Our target is a hemerythrin-like domain-containing protein from Rhodococcus, with this sequence: MTTPTAHTTRPDTREMVVVHNCFRRQFAALPALVRRVPAGDTARAGEVVTFFEELATALHHHHSSEDDLLWPKLLDRAPTDAALVLRMEEQHERISELLSLARTQGAAFTADAVDGEPLAKTLTALSDALCEHLAEEERHILPMAEQFMTLAEWQEMGDRGRASIPKDRLLVFLGFILQGATPEERRMFLSEMPFAARMAWSILGRRAFRKDYRRIYRTEPAAF

Our starting design is a minibinder of 93 residues: SREEDKAESRAAYRRLEAAFERTLALAAQGTPDAIAYSIAYAKRLKYRARVNRDWFRSLLTADGIDADDDDDFRGDSELLRRIERAIRELEAL

Computed backbone of the complex, before any changes:
Amino acid sequence: MTTPTAHTTRPDTREMVVVHNCFRRQFAALPALVRRVPAGDTARAGEVVTFFEELATALHHHHSSEDDLLWPKLLDRAPTDAALVLRMEEQHERISELLSLARTQGAAFTADAVDGEPLAKTLTALSDALCEHLAEEERHILPMAEQFMTLAEWQEMGDRGRASIPKDRLLVFLGFILQGATPEERRMFLSEMPFAARMAWSILGRRAFRKDYRRIYRTEPAAF
Amino acid sequence: SREEDKAESRAAYRRLEAAFERTLALAAQGTPDAIAYSIAYAKRLKYRARVNRDWFRSLLTADGIDADDDDDFRGDSELLRRIERAIRELEAL
Repeated sequence: MTTPTAHTTRPDTREMVVVHNCFRRQFAALPALVRRVPAGDTARAGEVVTFFEELATALHHHHSSEDDLLWPKLLDRAPTDAALVLRMEEQHERISELLSLARTQGAAFTADAVDGEPLAKTLTALSDALCEHLAEEERHILPMAEQFMTLAEWQEMGDRGRASIPKDRLLVFLGFILQGATPEERRMFLSEMPFAARMAWSILGRRAFRKDYRRIYRTEPAAF
Repeated sequence: SREEDKAESRAAYRRLEAAFERTLALAAQGTPDAIAYSIAYAKRLKYRARVNRDWFRSLLTADGIDADDDDDFRGDSELLRRIERAIRELEAL
């Protein structure tokens, strides 16, 4: 089998790991945010649950893009690894079940802000399931994607993910993504973004992110 | 937007329904290999159908709509039941 020239036709999956780390950090923080809502504080409950719903929607689109654009190609091109792909699909279903339960519990919690513990427990289970899934995906799926996906196919999946984020939330999401990244990861991730998005970040992004972070977490984010 | 997400979910339903009908046609060949493949593929369709139904419910709930009163959600639920029944019937062969 003839291999293409290095670097020019293969996906670089490191950008997905940076996005995954953002999901890990944010979903891991949600249980404590819920538990810290003062009893009866429906305005604060609303803020926390709205943030959860934003993250849940982003995660749904991330997984939907994989379900639509990644798994079918891997099953077709790497059939000897079908059991691994089927396990990834099953993990997505489990996460979707937990997301659905958390949305229901979130709606109930925002009504009176009296008992967040059911929601916090579900968000903890969701964070655990997500971390397990992302680790297995990074260890086993990302090398397959580099081997079996073309760069164009990989970019289509990334573009679909970016398109799913509301335009007025792009800078805030980017801030959450970059917050936990190393300087090298930040440079790499930004270089893969559309020029317009890089310019918007350089001009406005840290301020927009810090403002929203303070609203959500009620603390200052670490500088970066 | 939410309306774009609903439209995408409705399109996903149509693709899943079409894939399920093809799976039934394959299973109707009756050979052991066709039945085994159809069971495995139907299980994949079941997972995707449930994910799509739950997602659509969340979109309806965000708009204050009771999913139990929505025809498209009812259709999502019916497809899931059909797939589950088909798996049970094929596994009994």

The site is a mostly helical surface. The target offers acidic side chains at Asp68, Glu89 and Glu93, a histidine pair at His60 and His61, and basic ones at Arg103 and Arg160. The binder meets it mainly with its second helix, with some help from its first. Everything I say about binding, structures and outcomes alike, comes from computer prediction, not from the bench. We compare each design with the current lead, initially the starting design.

We begin with R48M and R50E together, and the modelled interaction gets weaker. Both arginines sit on the binder's second helix, Arg48 forming a salt bridge with target Asp68 and Arg50 with target Glu93. The variant has no reliable placement, so we can only infer that removing one positive charge and reversing another suits this acidic surface poorly.

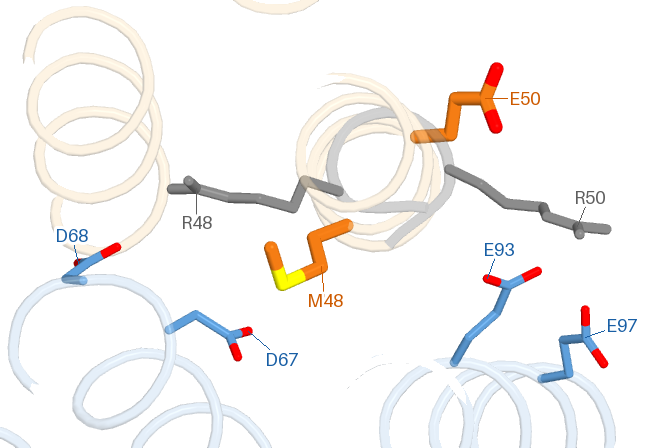
R48M and R50E near target Asp68 and Glu93, with old side chains gray, new ones orange and target residues blue. Throughout, dashed lines are the polar contacts of just the one model drawn; the description keeps to bonds found in a majority of the models.

With D5V, the predicted interaction weakens. Asp5, on the binder's first helix, hydrogen-bonds to target His61. A valine side chain cannot make that bond, which may be the cost, though its own contacts are uncertain.

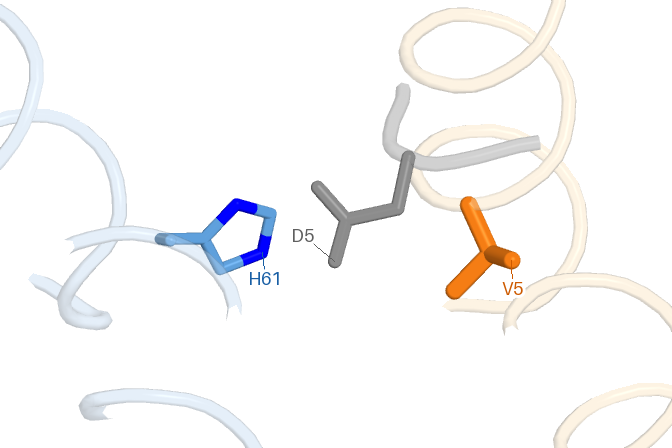
D5V beside target His61.

Pairing V51Q with W55Q gives a weaker modelled interaction. On the binder's second helix, Val51 rests against target Glu93 and Ser96, while Trp55 lies against target Thr57 and His60 and hydrogen-bonds to that histidine. We have no dependable picture of the glutamines, but flexible polar chains probably replace this packing poorly.

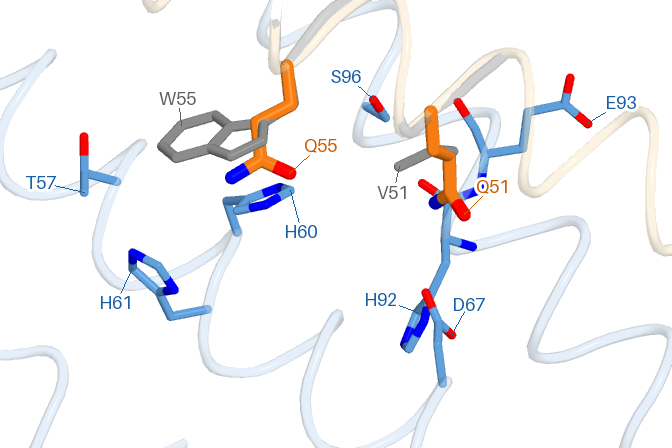
V51Q and W55Q laid onto the earlier design's pose, with target Thr57, His60, Glu93 and Ser96.

Next come Y47H and V51F, and computed binding is weaker. Binder Tyr47 and Val51, a helical turn apart, both lean on target Glu93. Histidine offers a smaller ring, and phenylalanine may crowd the space that valine fills. With the docking unresolved, we cannot divide the blame.

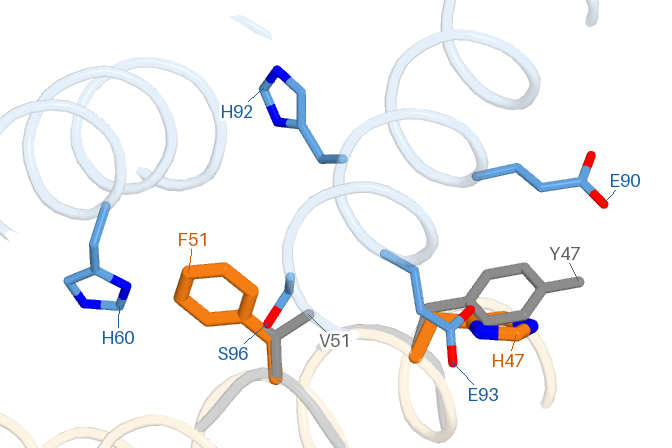
Y47H and V51F overlaid on the earlier pose, near target Glu90, Glu93 and Ser96.

R48N with W55T weakens the modelled interaction. This design gives up both the charge that pairs with target Asp68 and the ring that covers target His60. The shorter replacements may not reach those partners, although the prediction cannot place them with confidence.

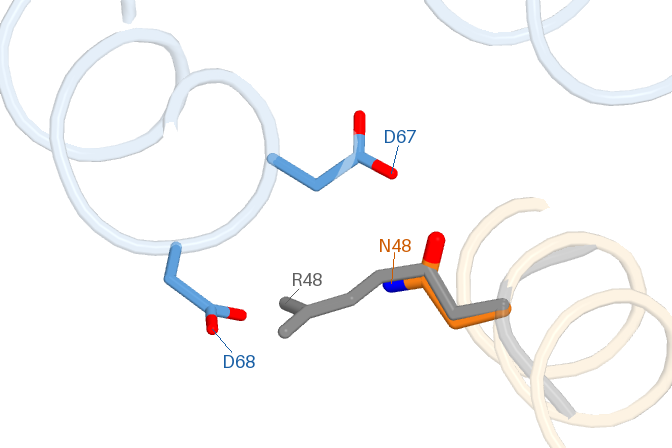
R48N on the earlier pose, beside target Asp67 and Asp68.

Now take W55Q alone: the predicted interaction gets weaker. So losing the binder's tryptophan is costly even without a second substitution. No trustworthy bound arrangement emerges, but since glutamine can also form hydrogen bonds, I infer that the broad ring against target Thr57 and His60 matters.

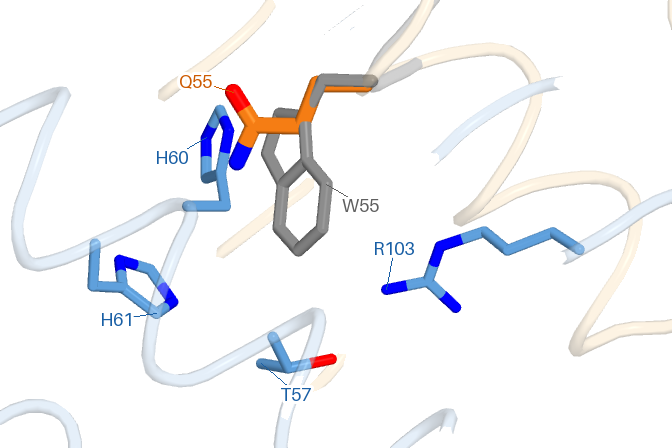
W55Q superimposed on the earlier pose, with target Thr57 and His60.

For R44E, the modelled interaction is weaker. Binder Arg44, on the second helix, touches target Leu86 and forms a salt bridge with target Glu89. Where the glutamate would sit is unclear, but a negative charge facing Glu89 would plausibly be repelled.

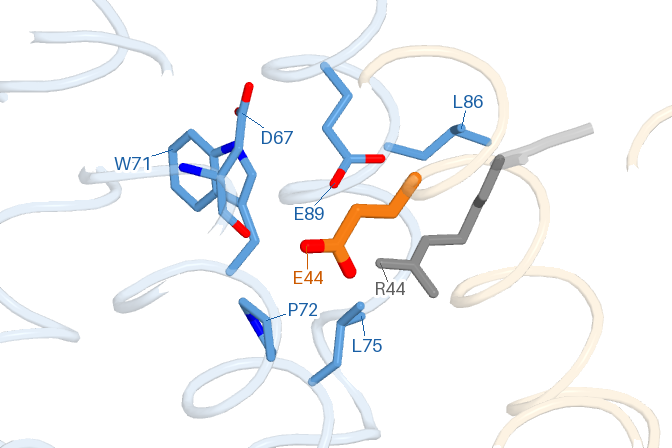
R44E among target Leu75, Leu86 and Glu89.

With R50K, the modelled interaction gets stronger. Binder Arg50 has one salt bridge, to target Glu93. Lysine lies along both Glu93 and Glu97 of the target and pairs with each. The charge is unchanged, so the likely advantage is geometric, with lysine fitting between two acids a turn apart. This design becomes the current lead.

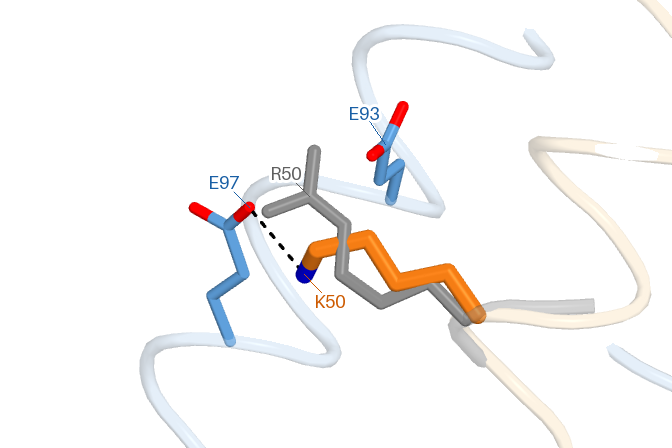
R50K with target Glu93 and Glu97.

On that background, W55V makes the predicted interaction much weaker. Valine has neither the large flat surface that binder Trp55 sets against target Thr57 and His60 nor its hydrogen-bond donor. That probably explains why the binder finds no convincing position.

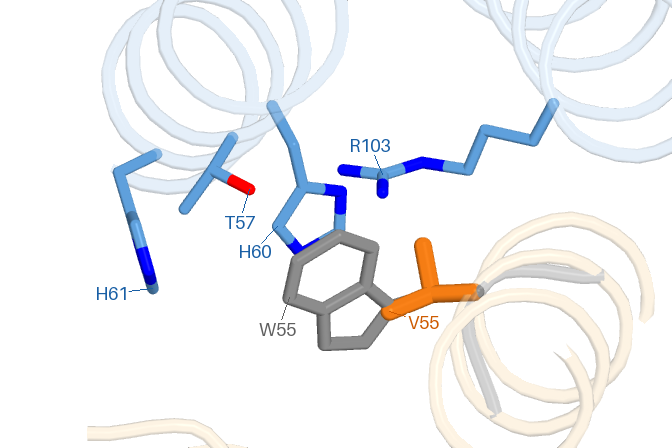
W55V laid onto the earlier pose, near target Thr57 and His60.

Combining A40I and S58D strengthens the modelled interaction. Both are on the binder's second helix. Position 40 makes no consistent target contact as either alanine or isoleucine. Binder Ser58 simply rests against target Arg103, whereas aspartate keeps that contact, adds a salt bridge to it, and touches and hydrogen-bonds to target Ser100. The contacts point toward the aspartate, but no design separates the two substitutions. Both go forward in the current lead.

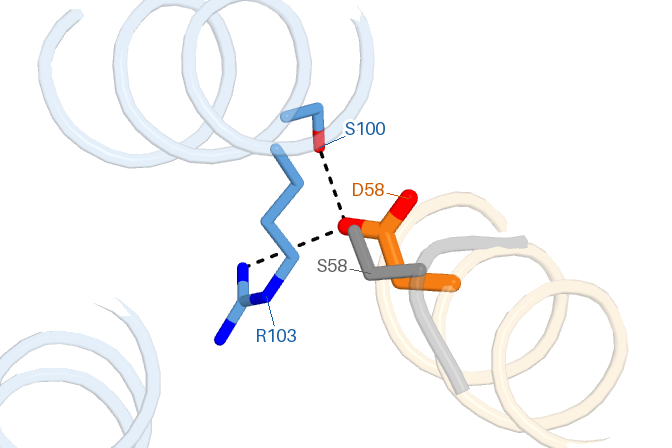
S58D beside target Ser100 and Arg103.

When we turn to W55I, computed binding becomes far weaker, and the binder's placement is in doubt. Isoleucine is hydrophobic, yet it cannot reproduce tryptophan's ring packing or its hydrogen bond to target His60. Hydrophobicity alone seems insufficient here.

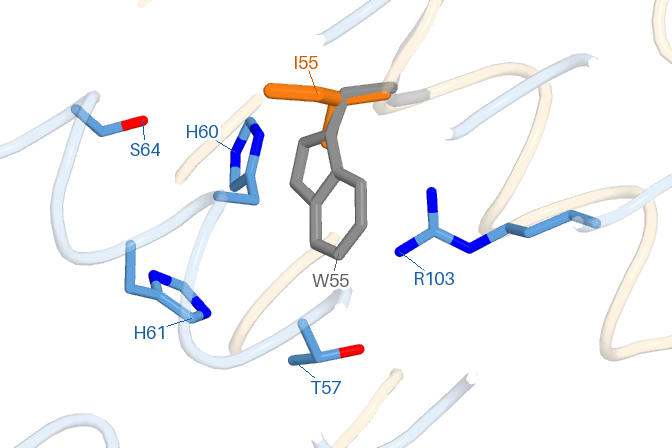
W55I overlaid on the earlier pose, with target Thr57, His60 and His61.

E8V leaves the modelled interaction weaker. Glu8, on the binder's first helix, pairs with target Arg160 in the starting design, but in the current lead it only grazes target His61, as does valine. These local contacts do not explain the result. Elsewhere, binder Trp55 loses its hydrogen bond to target His60, so the effect may be indirect.

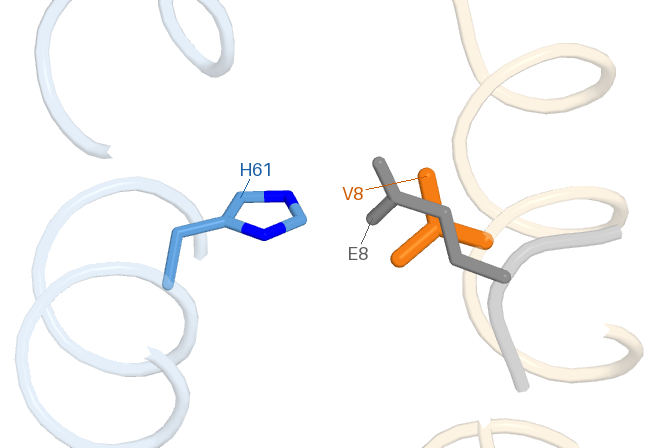
E8V near target His61.

Put E8N together with V51K, and the predicted interaction weakens sharply. Binder Glu8 has only that glancing contact, while Val51 is seated against target Glu93 and Ser96. Lysine might seem a good partner for the glutamate, but it may be too long for this spot. That remains a guess, since two residues change and the resulting complex is uncertain.

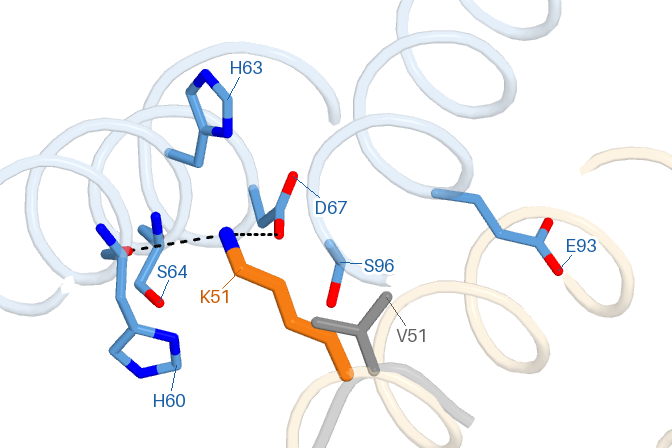
V51K among target His60, Asp67, Glu93 and Ser96.

With R44S, the modelled interaction gets much stronger. In the current lead, binder Arg44 lies against target Leu75 and Glu89, forming a salt bridge with the latter. Serine hydrogen-bonds to Glu89 instead, and its neighbours join the interface. Binder Ile40 now meets target Ala82, and binder Tyr41 contacts target Leu75 and hydrogen-bonds to target Asp76, although binder Tyr47 loses a hydrogen bond to target Glu90. A small neutral side chain probably lets this part of the helix settle closer, without the repulsion we suspect for glutamate. This is now the current lead.

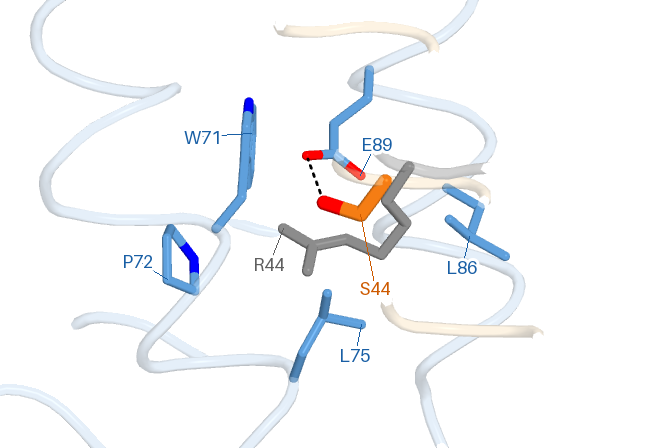
R44S with target Leu75, Leu86 and Glu89.

I39L leaves the modelled interaction essentially unchanged. Neither isoleucine nor leucine at this position on the binder's second helix keeps a contact with the target, which fits a neutral exchange. The current lead retains Ile39.

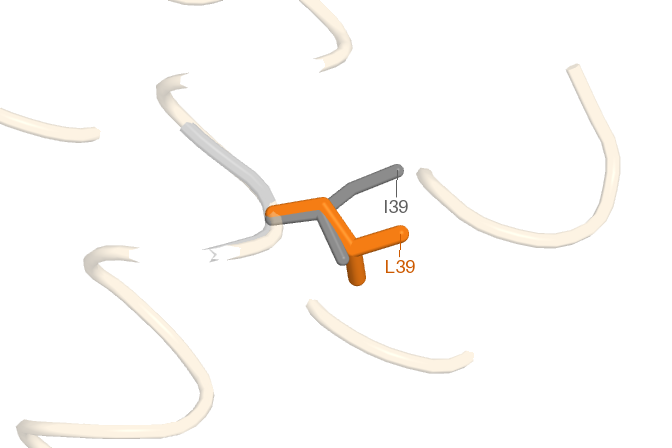
I39L, with no target residue close enough to draw.

The best design overall therefore carries A40I, R44S, R50K and S58D. Its interface is confidently predicted, and its modelled interaction is much stronger than that of the starting design. Here is its sequence: SREEDKAESRAAYRRLEAAFERTLALAAQGTPDAIAYSIIYAKSLKYRAKVNRDWFRDLLTADGIDADDDDDFRGDSELLRRIERAIRELEAL

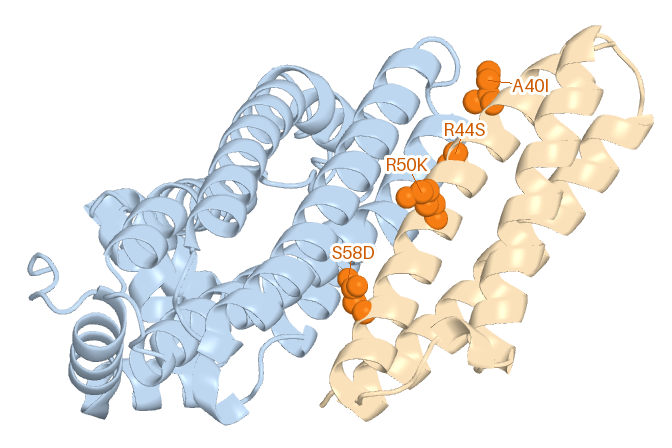
The whole final complex, target pale blue and binder pale orange, with side chains that differ from the start as orange spheres.

So what does this target want? The predictions favor a binder helix whose charges match the surface locally: Arg48 for target Asp68, Lys50 for target Glu93 and Glu97, and Asp58 for target Arg103. They favor tryptophan at binder position 55, against target His60, and a small polar serine at 44, with Ile40 and Tyr41 making contacts nearby. Binder Tyr47 and the compact Val51 appear worth keeping against target Glu93, though they, like Arg48, change only in paired substitutions. On the binder's first helix, Asp5 and Glu8 are each preferred to valine. The predictions argue against an acid at binder position 44 or a smaller side chain at 55 and, more tentatively, against stripping the positive charges from 48 and 50 or enlarging position 51.